# Side-chain replacements in a minibinder against YtcD

The starting design was an 82-residue helical minibinder, set against a largely helical face of YtcD, a putative bacterial HTH-type transcriptional regulator. All structures and outcomes described here are computed predictions that have not been verified by measurement.

Target sequence: MKTKSEITEEMGCNGQPEECLAALLPVRDALEVLSGRWKLPILIALSNRPKRFKEISKDINGITDKMLSKELKDLEINKLVTRTVYDTFPPTVEYARTEHSHTLYNVIGALNEWGTLHRKEIIGH

Starting binder sequence: SPAEARRKRERLLEAFARIRKRAKSAKAREFLSEIEEELRRTERLGVDNAAFQDADIGMKLELYRGLRKDPDIQEFLRVVAQ

In silico complex, binder last:
Amino acid sequence: MKTKSEITEEMGCNGQPEECLAALLPVRDALEVLSGRWKLPILIALSNRPKRFKEISKDINGITDKMLSKELKDLEINKLVTRTVYDTFPPTVEYARTEHSHTLYNVIGALNEWGTLHRKEIIGH
Amino acid sequence: SPAEARRKRERLLEAFARIRKRAKSAKAREFLSEIEEELRRTERLGVDNAAFQDADIGMKLELYRGLRKDPDIQEFLRVVAQ
Repeated sequence: MKTKSEITEEMGCNGQPEECLAALLPVRDALEVLSGRWKLPILIALSNRPKRFKEISKDINGITDKMLSKELKDLEINKLVTRTVYDTFPPTVEYARTEHSHTLYNVIGALNEWGTLHRKEIIGH
Repeated sequence: SPAEARRKRERLLEAFARIRKRAKSAKAREFLSEIEEELRRTERLGVDNAAFQDADIGMKLELYRGLRKDPDIQEFLRVVAQ
């Protein structure tokens, strides 16, 4: 088992391992939510109304049903999407963005600003 | 900044007023409606963010294929870019 000091040195922190780990975990969690090709497109596809699985699949070019199912489960675990089964015949299943998903607006804006700056640096315009 | 977001919101609402009356494509009307609804939601939540508004427009434009060539949508995007 690594000591707290060894963890701090490996991460380049100032010798305060609990503070170093605490500072990295929220950033790491945020990056995981936004990682991959599909989470943002799915959230955007759900912007204005609940949708059924096949509706989301049709909105997003190139996503497989297996990948969409996985991404929806991840988004649900992170409380960004809810899955609701309606008592209809046959039962209707819909996915919707949660109120928590609205906390991403400033994050997406900041990523857009930085990505614009970064793209100008790499491409030159 | 909050001032940039207010100016962007005002330009978007002005563009909506002008273009919604003329847009004939159902997809163009749906696109404009979704952007307006998201804009009103961000205002209601107190999270006005011009960079998010630009990102939202861009990402939704990717979902609505063929709209980039629609003259009404091109005019809308020109106003947004001001």

On binder helix 2 and the following loop, E38, T42, L45 and V47 gathered around target Y105, and E38 also formed a salt bridge with target R97. Binder helix 3 laid F52 against target Y105 and I108, and M59, K60 and L63 against target I44. Each variant was compared with the baseline, meaning the best design up to that point.

## 1. R41N and A51I

Replacing binder R41 with asparagine and A51 with isoleucine gave a large predicted loss. R41 had hydrogen-bonded to the backbone of target S47, while A51 had nestled against target G109 and E113. The variant could not be placed reliably. Isoleucine may have crowded that close approach, but neither replacement was isolated.

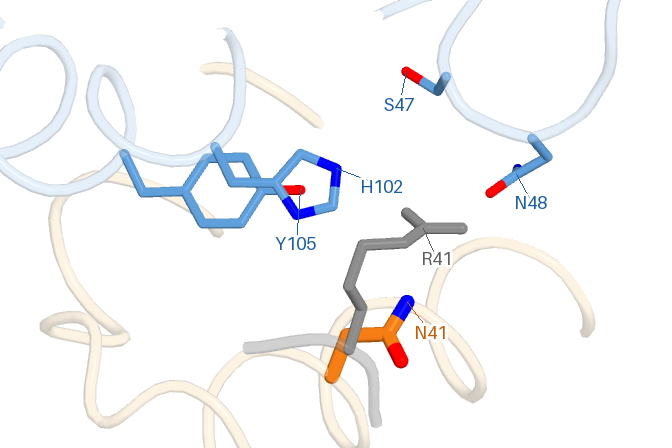
R41N overlaid on the baseline pose near target S47, H102 and Y105, with the old side chain gray, the new one orange and target residues blue. In every panel, a dashed line is a polar contact in that particular model; a bond that most other predictions lack is treated as absent in the text.

## 2. M59W and R65L

With M59W and R65L, the modelled interaction became much weaker. Binder M59 had rested on target I44, and binder R65 on target N61. No dependable arrangement emerged, perhaps because tryptophan was too bulky, although either replacement could have been responsible.

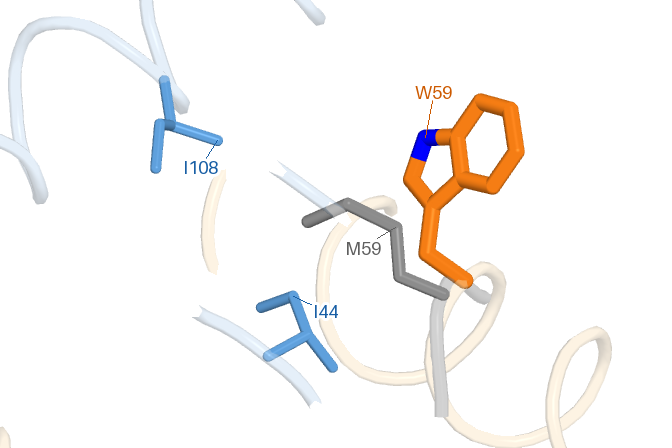
M59W overlaid on the baseline pose beside target I44 and I108.

## 3. M59T

M59T alone was expected to hurt badly. The binder's position became uncertain, suggesting that short, branched threonine could not reproduce flexible methionine's hydrophobic contact with target I44.

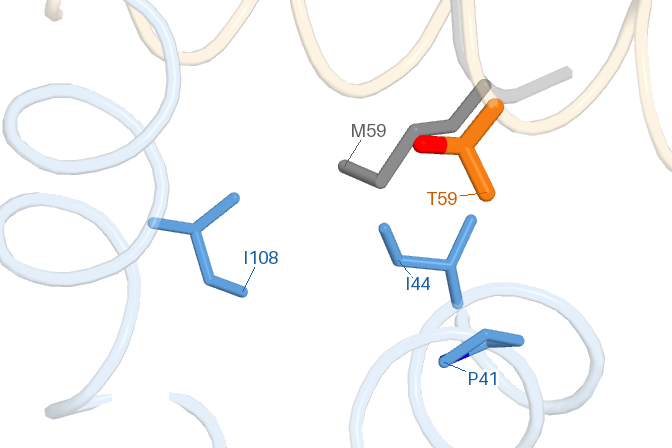
M59T with target P41, I44 and I108.

## 4. L45E

A large predicted loss followed L45E. Binder L45 had covered target H102 and Y105, and the variant found no convincing fit. Putting a carboxylate against those rings probably carried a cost in lost hydration.

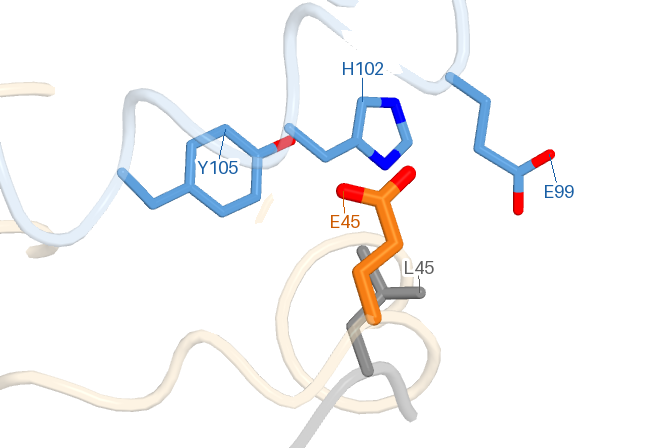
L45E overlaid on the baseline pose near target E99, H102 and Y105.

## 5. E34R and E38A

Together, E34R and E38A greatly weakened the modelled interaction. Binder E34 had touched target N48, while binder E38 had bonded to target R97 and Y105. Alanine can make neither side-chain bond, a plausible reason for the poorly defined complex, though the charge reversal at 34 may also have mattered.

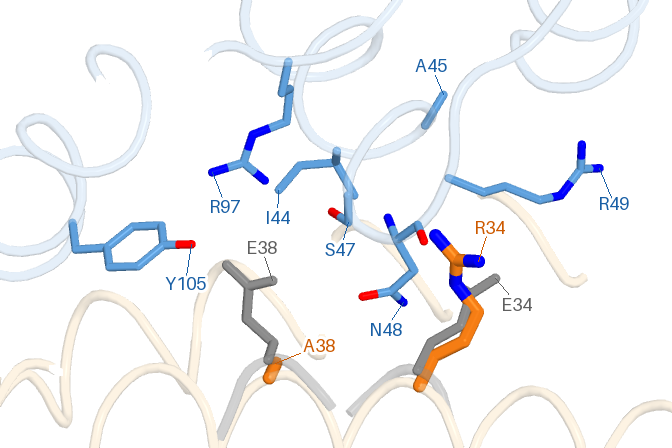
E38A and E34R overlaid on the baseline pose near target N48, R97 and Y105.

## 6. A55M

A55M brought a large predicted loss. The methyl group of binder A55 had sat against target N112. The variant had no reliable placement, possibly because methionine needed more room than the helices allowed.

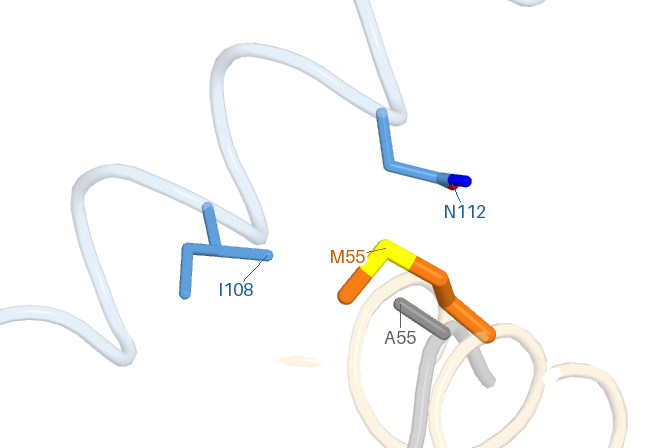
A55M with target I108 and N112.

## 7. R41Y

The modelled interaction was far weaker with R41Y. Binder R41 had reached the backbone of target S47 and leaned on target H102. A rigid aromatic ring may have suited this space poorly, but its contacts could not be established.

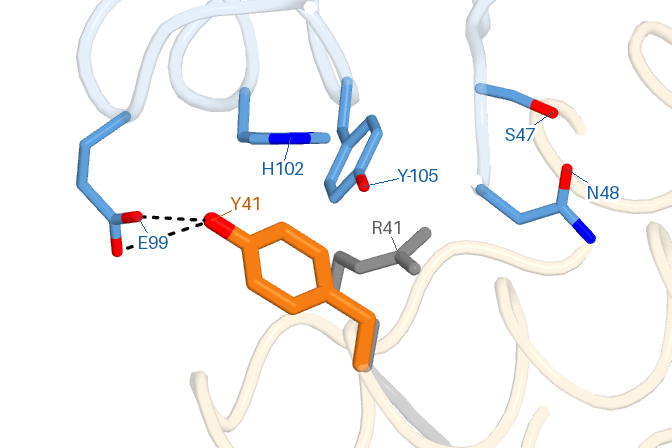
R41Y with target S47, E99, H102 and Y105.

## 8. E37R and R65E

The paired charge reversals E37R and R65E were expected to hurt severely. The original binder residues had touched target N48 and N61, respectively. Both partners are neutral, and without a trustworthy new structure, the contacts offered no clear explanation.

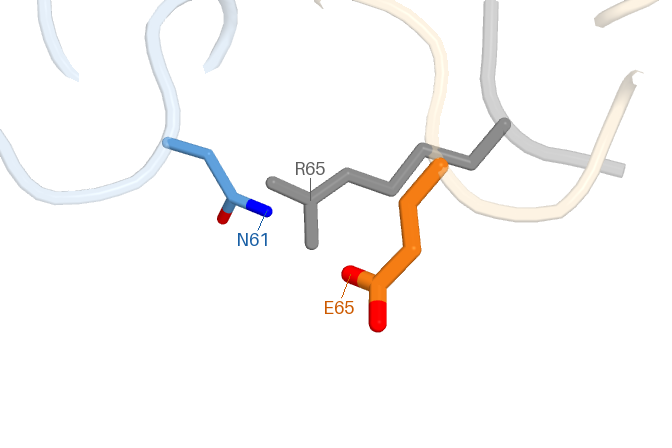
R65E beside target N61.

## 9. E34Q

E34Q produced a large predicted loss. Binder E34 had lain against target N48, and the variant's orientation was unresolved. Since glutamine is nearly the same size as glutamate, the negative charge may have mattered, although that contact does not show why.

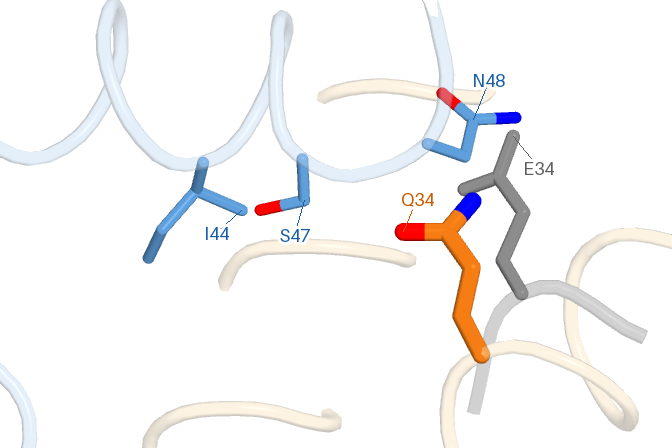
E34Q with target I44, S47 and N48.

## 10. R41L

On this baseline, R41L made the modelled interaction much weaker. Leucine could not supply the binder arginine's hydrogen bond to target S47, but no credible complex was available to show whether that was the cause.

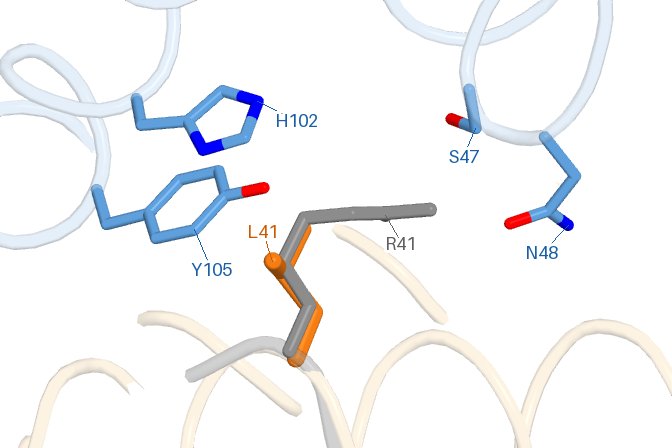
R41L overlaid on the baseline pose near target S47, H102 and Y105.

## 11. T42L

For T42L, the prediction was a large loss, so the starting design remained the baseline. Binder T42 had pressed against target Y105. The larger leucine may have crowded the cluster around that ring, though its placement was too uncertain to tell.

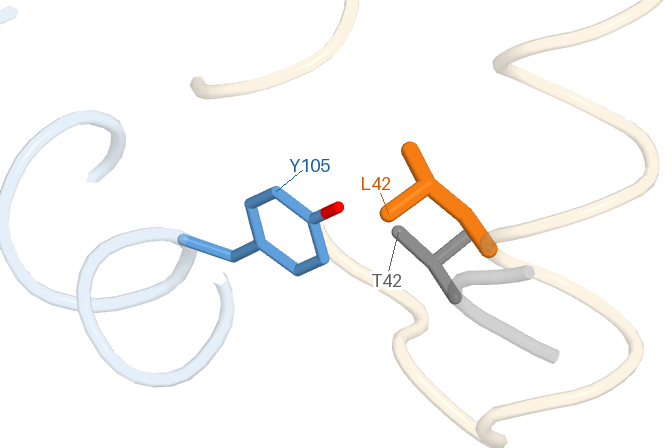
T42L beside target Y105.

## 12. D54T

D54T gave a predicted gain and was carried forward. Both aspartate and threonine at this helix 3 position only grazed target N112, so direct contact did not explain the result. Elsewhere, binder R41 gained packing and a hydrogen bond with target Y105, and binder K60 gained a hydrogen bond to target S47. Removing a charge at the interface edge may have let the binder settle differently.

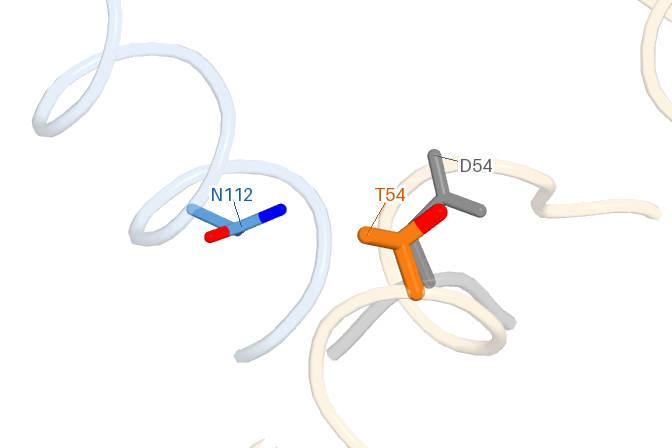
D54T beside target N112.

## 13. E38F and D56S

Combining E38F with D56S led to a large predicted loss. Binder E38 had formed a salt bridge with target R97 and hydrogen bonds with target S47 and Y105, whereas binder D56 had only brushed target I44 and S47. The variant lacked a well-defined fit. Losing the glutamate's bonds was a plausible cause, but the two effects could not be separated.

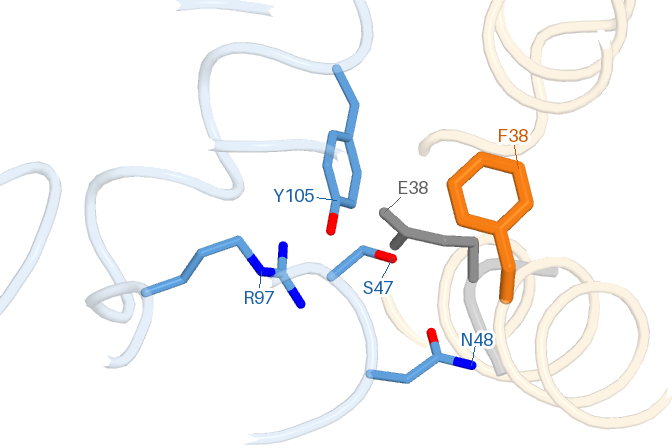
E38F with target S47, R97 and Y105.

## 14. D56Y

The modelled interaction grew stronger with D56Y, which joined the baseline. Where aspartate had scarcely made contact, tyrosine packed against target I44 and S47 and hydrogen-bonded to S47 and N48. Its ring and hydroxyl probably suited this boundary between nonpolar and polar surface.

Binder E34 and E37 also gained hydrogen bonds to target N48, as did binder K60 to the backbone of target I44. Meanwhile, target Y105 lost its packing with binder E38 and R41, and its hydrogen bond with the latter.

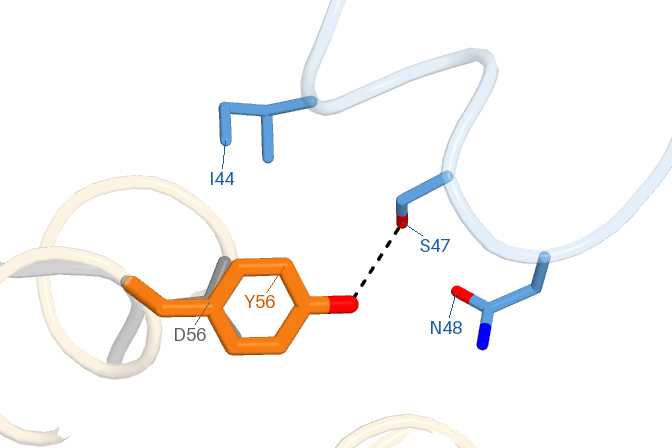
D56Y with target I44, S47 and N48.

## 15. L45E

Repeated on the updated baseline, L45E was again expected to hurt greatly. The binder leucine's packing against target H102 gave way to a carboxylate near target E99. Charge repulsion and lost hydrophobic contact could account for both results at this position.

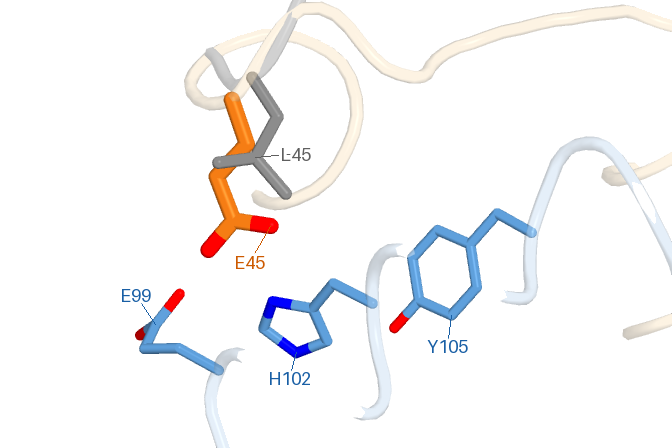
L45E with target E99, H102 and Y105.

## 16. F16A and L63F

F16A with L63F yielded a predicted gain, and both entered the baseline. Binder F63 kept leucine's contacts with target I44 and A45 and also reached target P41. Binder E38 regained its packing against target Y105, while binder R65 lost its packing against target N61.

Position 16, in binder helix 1, had no persistent target contact before or after. Wider hydrophobic coverage by F63 may have helped, but so might an indirect effect of F16A.

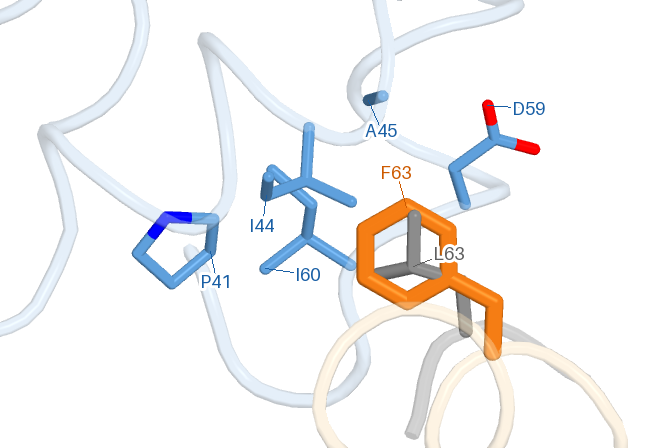
L63F with target P41, I44 and A45.

## 17. R41L and F63L

R41L and the reversion F63L strengthened the modelled interaction, and this variant became the baseline. Binder R41 had by now lain near target R97, another positive charge. Leucine kept the contact with target H102 while probably relieving that repulsion. Binder L63 retained target I44 and A45 but gave up P41, and binder R65 again rested on target N61.

Because R41L had been a large predicted loss in variant 10, its effect seemed to depend on the surrounding sequence. Neither replacement could be credited alone.

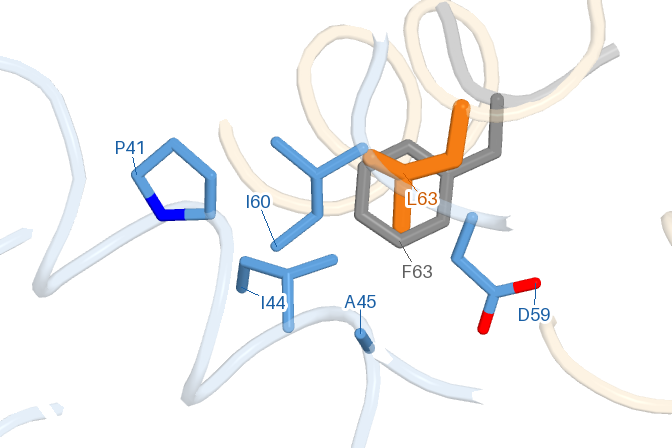
F63L with target P41, I44 and A45.

## 18. N49E

N49E caused a large predicted loss and was not kept. Binder N49 had hydrogen-bonded to target N106, whereas glutamate found no lasting partner and the binder shifted. Binder E38 lost its salt bridge to target R97, and binder L45 left target H102 and Y105. New contacts, from binder E38 to target H102 and from binder L41 and R44 to target E99, apparently did not compensate. The loop asparagine may therefore have helped hold the binder in register.

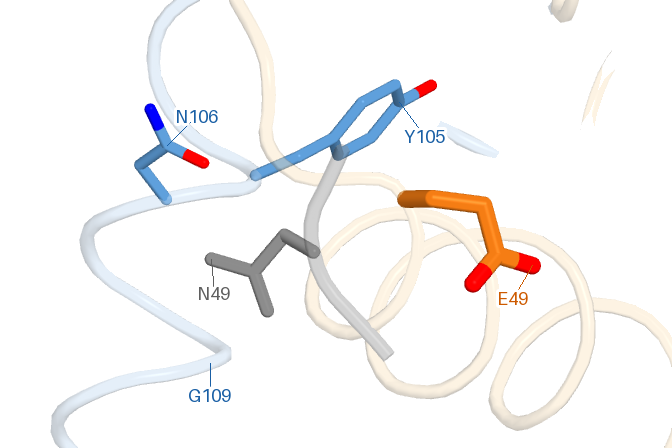
N49E with target Y105, N106 and G109.

## The resulting design and the target's preferences

Variant 17 was the best overall, with a large predicted gain over the start and a confidently modelled interface. It carried F16A, R41L, D54T and D56Y.

Final binder sequence: SPAEARRKRERLLEAAARIRKRAKSAKAREFLSEIEEELRLTERLGVDNAAFQTAYIGMKLELYRGLRKDPDIQEFLRVVAQ

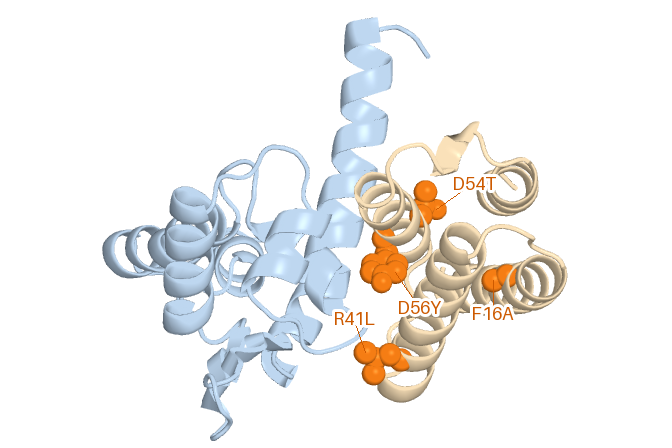
The final complex, with the target pale blue, the binder pale orange and side chains that differ from the start as orange spheres.

The predictions favored covering two target patches with mostly nonpolar side chains. Binder T42, L45, V47 and F52 surrounded target Y105, while binder Y56, M59, L63 and the long side chain of K60 covered target I44. Polar anchors accompanied them: glutamate at binder 38 for target R97 and Y105, asparagine at 49 for target N106, and tyrosine at 56 for target S47.

They also favored glutamate at binder 34, threonine over aspartate at 54, and small residues at 42, 55 and possibly 51. Leucine at 41 was favored only alongside other replacements, and position 63 accommodated leucine or phenylalanine. The changes to avoid, by these predictions, were negative charge at binder 45 or 49, extra bulk where the helices approached closely, and giving up methionine at 59.